# Design review of a nanobody against a Catenovulum nucleotidyltransferase domain protein

A methionine on a target helix lay in the middle of the modelled binding site, with a leucine, a phenylalanine and a proline of the starting nanobody gathered around it. The target was a polymerase beta nucleotidyltransferase domain-containing protein from Catenovulum, and its largely helical site mixed hydrophobic side chains with glutamates.

Target sequence: MTQQTIQKIIQLASNNQEIEIVWLYGSRARNTARQHSDYDIAIAYKTFYSEKIKSTERIQEQQLNWQDELGYDIKLSLIDINQVPIYLAFSVIAEGKVIHSANEYRLIKEEQRIMNQYEFANKSAG

Starting nanobody: QVQLVESGGGLVQVGGSLRLSCVVSGSDFSLALVGWYRQAPGKRREMVADIFPSGSTKYAGSVKGRFTISRDNAKKTSYLQMNNVKPEDTGVYYCRLLYRGTYWGQGTQVTVSS

All structures and binding effects described here were computed, and none was checked by experiment. Residues are numbered sequentially along each chain, without an antibody numbering scheme. Each variant was made from the best design so far, called the template.

## 1. Position 56

The binder was modified with threonine in place of Ser56, and its predicted affinity held steady. Both side chains offered a hydroxyl from CDR2 to target Glu119 and rested against it, which may explain the tie. The serine's hydrogen bond to target Lys123 disappeared, and binder Lys58 shifted from target Asn122 to Glu119. The starting design remained the template.

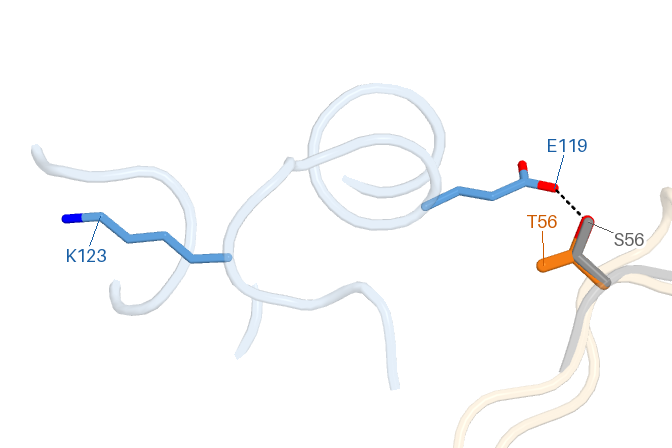
Threonine (orange) in place of Ser56 (gray), with target Glu119 and Lys123 in blue. Only one of the repeated predictions is pictured each time, with dashes for its possible hydrogen bonds; a bond that most other predictions lack is treated as absent in the text.

## 2. Positions 52, 96 and 100

Aspartate in place of Phe52, glutamate in place of Arg96 and lysine in place of Arg100 were flagged for a large predicted loss of affinity. No reliable pose emerged. In the template, Phe52 had covered target Met115, Tyr118 and Glu119, Arg96 had bonded to the backbone of target Ala94, and Arg100 had paired with target Glu104. Adding carboxylates probably suited this acidic surface poorly, although the replacements were not separated here.

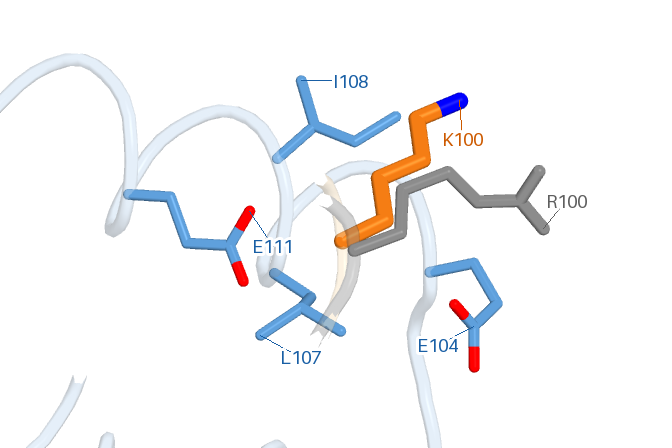
Lysine in place of Arg100, overlaid on the template's pose beside target Glu104, Ile108 and Glu111.

## 3. Position 99

With isoleucine in place of Tyr99, predicted recognition of the target was far poorer than in the template. This CDR3 tyrosine had only grazed target Ile108 and Glu111, yet the variant could not be placed with confidence. Such slight contacts did not explain the result; a β-branched residue may have disturbed the loop.

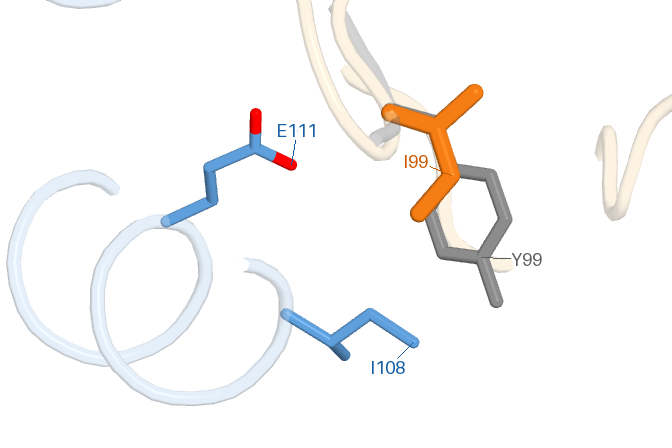
Isoleucine in place of Tyr99, near target Ile108 and Glu111.

## 4. Position 99

Next to the template, the variant with lysine in place of Tyr99 was predicted to bind worse. Lysine brushed target Ile108 and Glu111 just as tyrosine had, so contacts again offered no explanation. Its unbranched chain may have fitted the loop more easily than isoleucine without fully standing in for tyrosine.

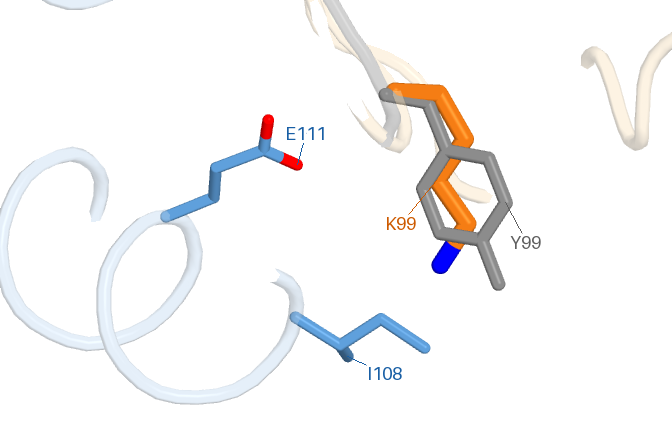
Lysine in place of Tyr99, near target Ile108 and Glu111.

## 5. Positions 50, 52 and 102

The binder received tyrosine in place of Asp50, arginine in place of Phe52 and phenylalanine in place of Thr102, and its predicted affinity fell sharply. No dependable pose was found. Asp50 had scarcely reached target Phe90, whereas Phe52 had lain over target Met115 and Thr102 had hydrogen-bonded to the backbone of target Ile93. Added bulk, a charge on the hydrophobic patch or the missing hydroxyl could each have contributed.

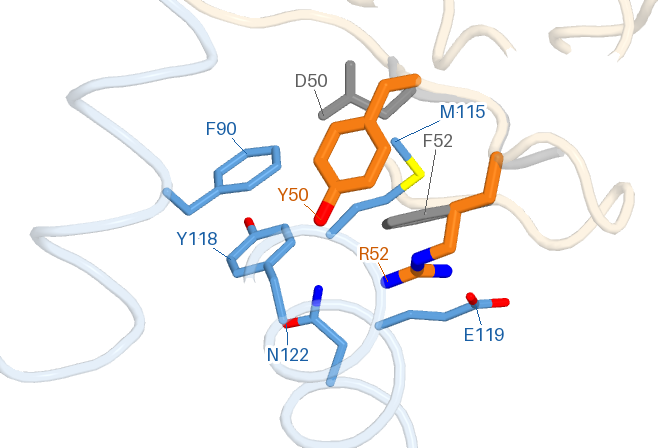
Arginine in place of Phe52 and tyrosine in place of Asp50, overlaid on the template's pose near target Phe90, Met115 and Tyr118.

## 6. Position 96

Glutamate in place of Arg96 was flagged for a large predicted loss of affinity. The CDR3 arginine had leaned on target Ala94 and hydrogen-bonded to its backbone, while the variant had no trustworthy pose. Glutamate is shorter, cannot donate such a bond and may have been repelled by nearby target Glu95.

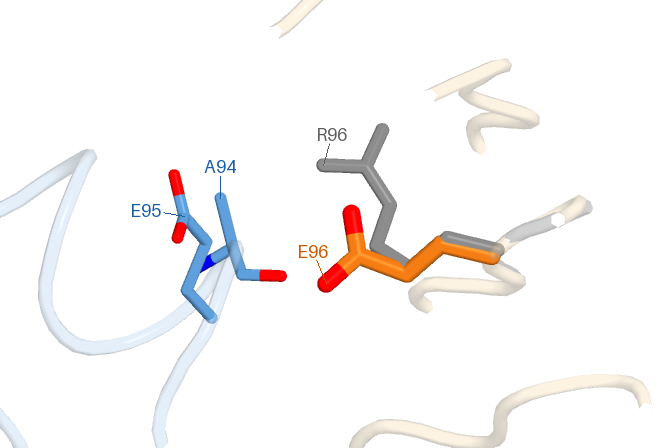
Glutamate in place of Arg96, overlaid on the template's pose beside target Ala94 and Glu95.

## 7. Position 54

With leucine in place of Ser54, modelled recognition was poorer than in the template. The CDR2 serine had hydrogen-bonded to target Glu119, whereas leucine, lacking a hydroxyl, made no lasting contact. That lost bond was a plausible cause. Binder Lys58 also moved from target Asn122 to Glu119, and binder Arg96 lost its hydrogen bond to target Ala94.

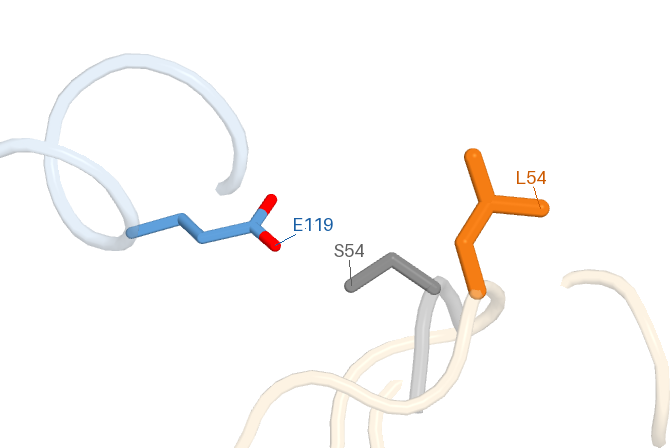
Leucine in place of Ser54, beside target Glu119.

## 8. Position 101

Compared with the template, the variant with asparagine in place of Gly101 was predicted to bind far worse. The glycine backbone had hydrogen-bonded to target Glu111, and the variant gave no convincing pose. Glycine permits backbone angles that other residues find costly, so CDR3 may have needed that freedom, or simply lacked room for a side chain.

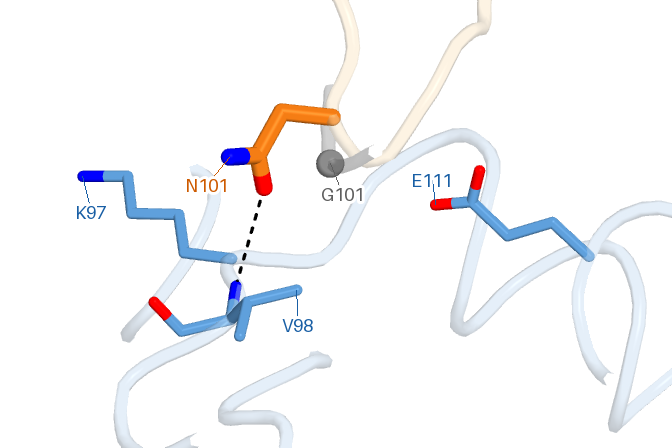
Asparagine in place of Gly101, near target Lys97, Val98 and Glu111.

## 9. Positions 52, 99 and 101

The binder was given isoleucine in place of Phe52, phenylalanine in place of Tyr99 and alanine in place of Gly101, and its predicted affinity fell. It adopted another pose, in which residue 52 left the target's Met115 patch for Gln60, Glu61 and Leu64. Neither new CDR3 residue kept a steady contact, and the bond from residue 101 to target Glu111 was gone. No single replacement could be blamed.

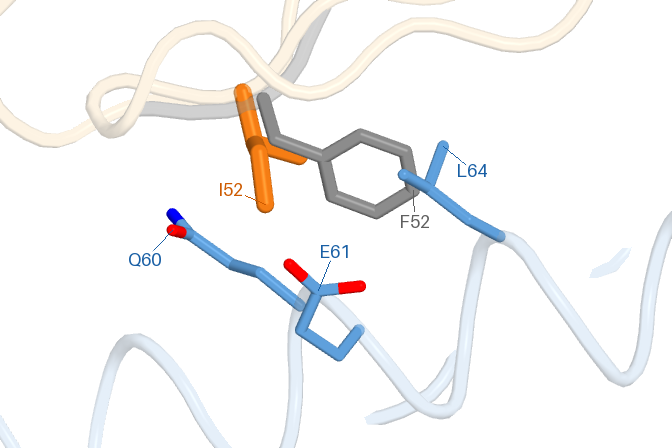
Isoleucine in place of Phe52 near target Gln60, Glu61 and Leu64, with the template overlaid on the variant's pose.

## 10. Positions 31, 56 and 98

Arginine in place of Leu31, threonine in place of Ser56 and isoleucine in place of Leu98 were flagged for a large predicted gain in affinity. In CDR1, Leu31 had grazed target Met115, and arginine extended that light contact to target Ile108 and Gln112. Binder Thr56 kept the bond to target Glu119 but lost the one to Lys123, while binder Ile98 sat against target Ile93 and Glu111 as leucine had.

These modest changes did not explain so large a gain. Since Thr56 alone had been neutral, a positive charge near an acidic surface or a better fit at position 98 may have helped, but neither was isolated. All three replacements were carried forward in the new template.

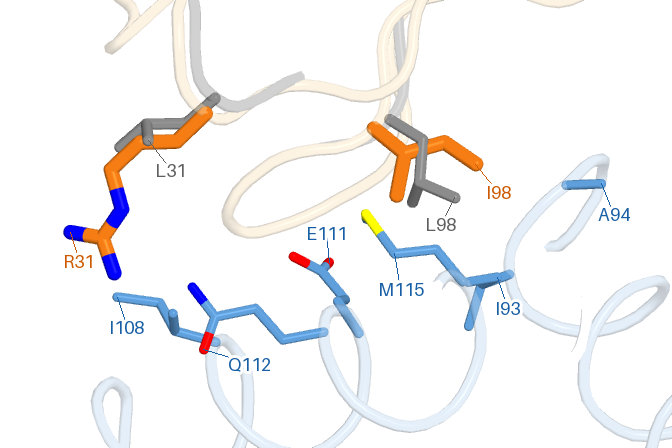
Isoleucine in place of Leu98 and arginine in place of Leu31, with target Ile93, Ile108, Glu111, Gln112 and Met115.

## 11. Positions 52, 96 and 99

With tyrosine in place of Phe52, proline in place of Arg96 and asparagine in place of Tyr99, predicted recognition was far poorer than in the new template. The pose changed, taking residue 52 from the target's Met115 patch to Glu57. Binder Arg96 and Tyr99 had rested on target Ala94 and Ile108 respectively, but their successors found no stable partners. Proline may have distorted the base of CDR3, though its share was unknown.

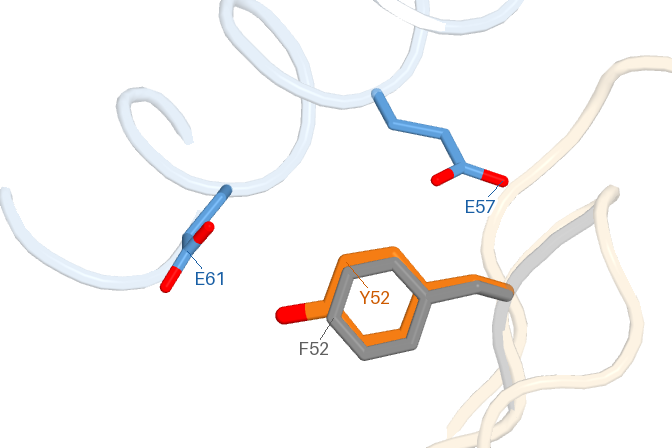
Tyrosine in place of Phe52 near target Glu57 and Glu61, with the template overlaid on the variant's pose.

## 12. Positions 53, 56 and 102

Next to the template, the variant with threonine in place of Pro53 and arginine in place of both Thr56 and Thr102 was predicted to bind far worse. It could not be positioned reliably. The proline had touched target Met115, and the threonines had hydrogen-bonded to target Glu119 and the Ile93 backbone. Long arginines may have fitted poorly where short polar groups had served.

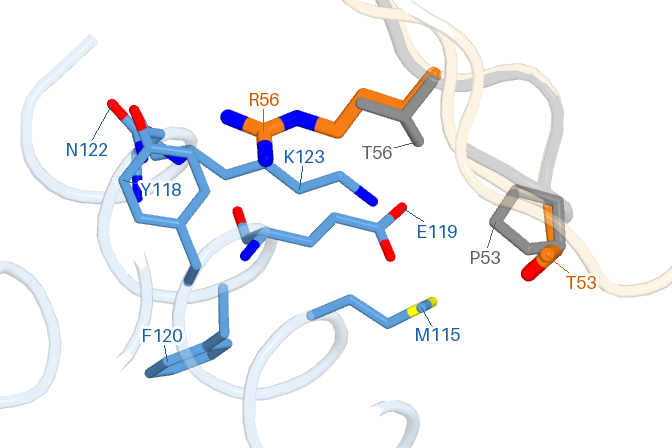
Arginine in place of Thr56 and threonine in place of Pro53, overlaid on the template's pose near target Met115, Glu119 and Lys123.

## 13. Positions 33, 52 and 100

The binder was modified with tyrosine in place of Leu33, methionine in place of Phe52 and glutamine in place of Arg100, and its predicted affinity fell steeply. The old residues had covered target Phe90 and Met115 and formed the salt bridge to target Glu104. In a different pose, Tyr33 met target Gln60 and Leu64, Met52 met target Glu57 and Glu61, and Gln100 met target Gln83 and Val84. Disturbing packing and charge pairing together probably made the original site less favorable.

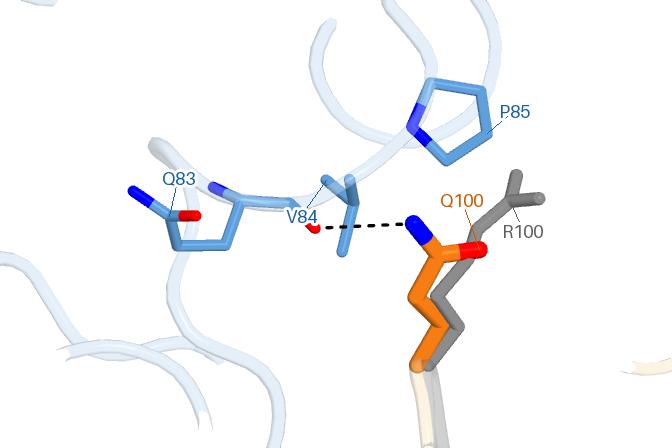
Glutamine in place of Arg100 near target Gln83, Val84 and Pro85, with the template overlaid on the variant's pose.

## 14. Position 100

Glycine in place of Arg100 was flagged for a large predicted loss of affinity. The arginine had paired with target Glu104, lain along Ile108 and bonded through its backbone to Glu111. Glycine held no steady contact, and the pose changed. This single replacement suggested that the long, positive side chain helped anchor CDR3.

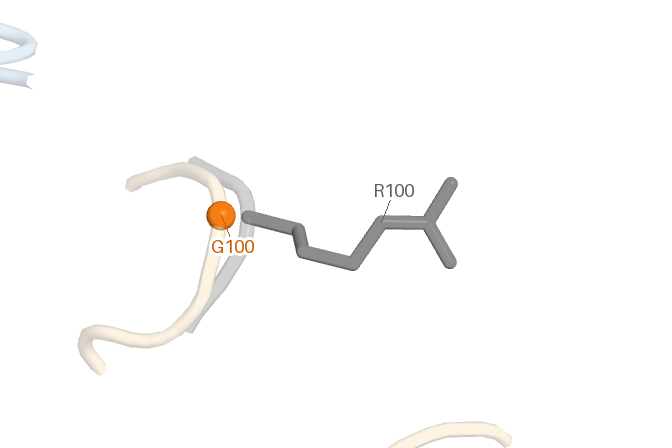
Glycine in place of Arg100, with the template overlaid on the variant's pose.

## 15. Position 102

With valine in place of Thr102, computed recognition was far poorer than in the template. Valine has nearly the same shape, but carries a methyl where threonine has a hydroxyl. The hydrogen bond to the backbone of target Ile93 vanished, and binder Val102 and Ile98 settled against target Ala94. Framework Tyr37 and Trp104 also lost contact with target Glu95, suggesting that the hydroxyl had helped seat this side of the nanobody.

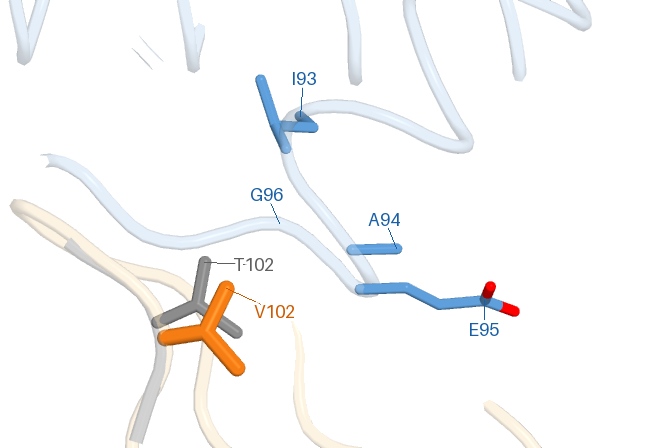
Valine in place of Thr102, beside target Ile93, Ala94 and Glu95.

## 16. Positions 56, 96 and 98

Against the template, the variant with serine in place of Thr56, glutamate in place of Arg96 and valine in place of Ile98 was expected to bind far worse. No credible pose remained to show the earlier contacts with target Glu119, Ala94, Ile93 and Glu111. The charge reversal was the likeliest cause, having been damaging alone in variant 6, so little could be learned about the smaller valine.

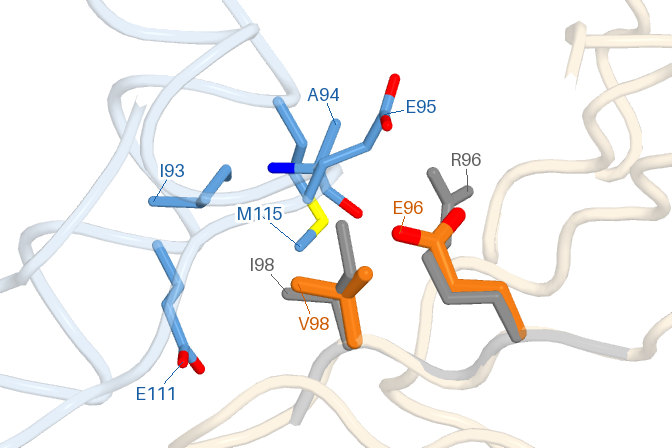
Valine in place of Ile98 and glutamate in place of Arg96, overlaid on the template's pose near target Ile93, Ala94 and Glu111.

## 17. Position 96

The binder received lysine in place of Arg96, and its predicted affinity fell. Lysine only skimmed target Ala94, where arginine had packed. Binder Ile98 gained contact with that alanine, while binder Trp104 parted from target Glu95. The loss was milder than with glutamate, suggesting that positive charge helped but that arginine's reach or flat guanidinium group also mattered.

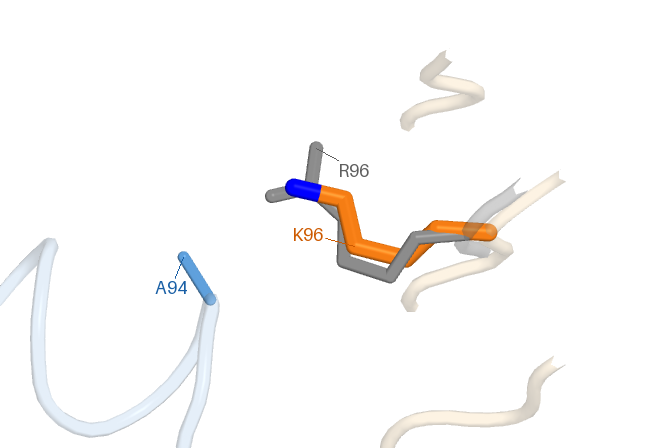
Lysine in place of Arg96, beside target Ala94.

## 18. Position 58

Asparagine in place of Lys58 was flagged for a predicted gain in affinity. The CDR2 lysine had rested on target Asn122, whereas asparagine only brushed target Tyr118 and Asn122. The lighter contact did not explain the improvement, though a short, neutral side chain may have been cheaper to hold at the rim of the site. This variant became the template.

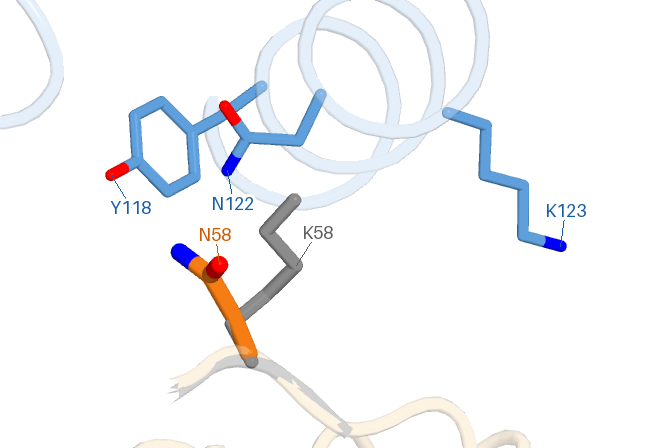
Asparagine in place of Lys58, near target Tyr118, Asn122 and Lys123.

## 19. Positions 33, 52 and 58

With tryptophan in place of Leu33, leucine in place of Phe52 and serine in place of Asn58, predicted recognition was far poorer than in the template. The pose was uncertain. Tryptophan may have crowded the space that Leu33 had filled against target Phe90 and Met115, while leucine lacked the ring that had met target Tyr118. Binder Asn58 had made only light contacts, and the separate effects remained unresolved.

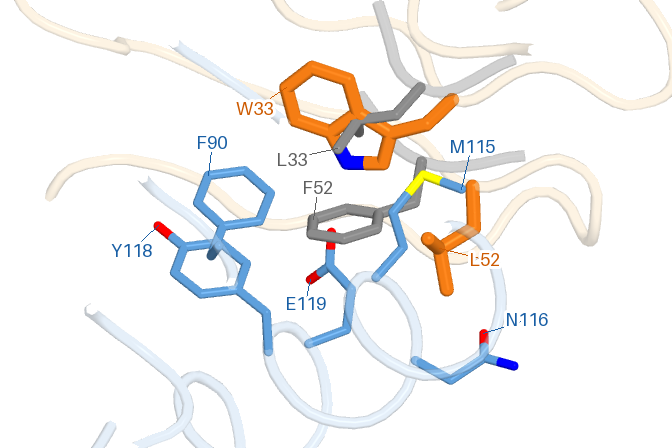
Leucine in place of Phe52 and tryptophan in place of Leu33, near target Phe90, Met115 and Tyr118.

## The resulting design and the target's preferences

Variant 18 was the best overall and was predicted to bind far better than the start, with a confidently modelled interface. It carried arginine in place of Leu31, threonine in place of Ser56, asparagine in place of Lys58 and isoleucine in place of Leu98.

Final nanobody: QVQLVESGGGLVQVGGSLRLSCVVSGSDFSRALVGWYRQAPGKRREMVADIFPSGTTNYAGSVKGRFTISRDNAKKTSYLQMNNVKPEDTGVYYCRLIYRGTYWGQGTQVTVSS

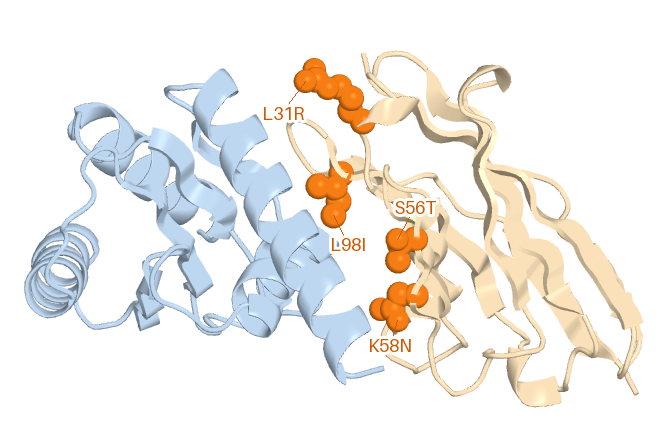
The final complex, with the target pale blue, the binder pale orange and the side chains that differ from the start as orange spheres.

The predictions favored a hydrophobic center, with binder Leu33, Phe52 and Ile98 covering target Phe90, Ile93, Met115 and Tyr118, although those positions were only changed in combinations. In CDR2, they favored small hydroxyl side chains at 54 and 56 facing target Glu119, and asparagine over lysine at 58. Binder Arg31 and Ile98 were supported only as a set with Thr56.

The clearest preferences lay in CDR3: arginine at 96 against target Ala94, tyrosine at 99 against target Ile108, arginine at 100 for target Glu104, glycine at 101 for target Glu111, and threonine at 102 for the backbone of target Ile93. Framework Tyr37, Arg45 and Trp104 completed the final interface around target Glu95, although binder Arg44 remained close to the like charge of target Arg30.

Overall, the predictions favored keeping this CDR3 pattern and avoiding an acidic residue at 96, a side chain at 101, the removal of arginine at 100, and hydrophobic substitutes for the hydroxyls at 54 and 102.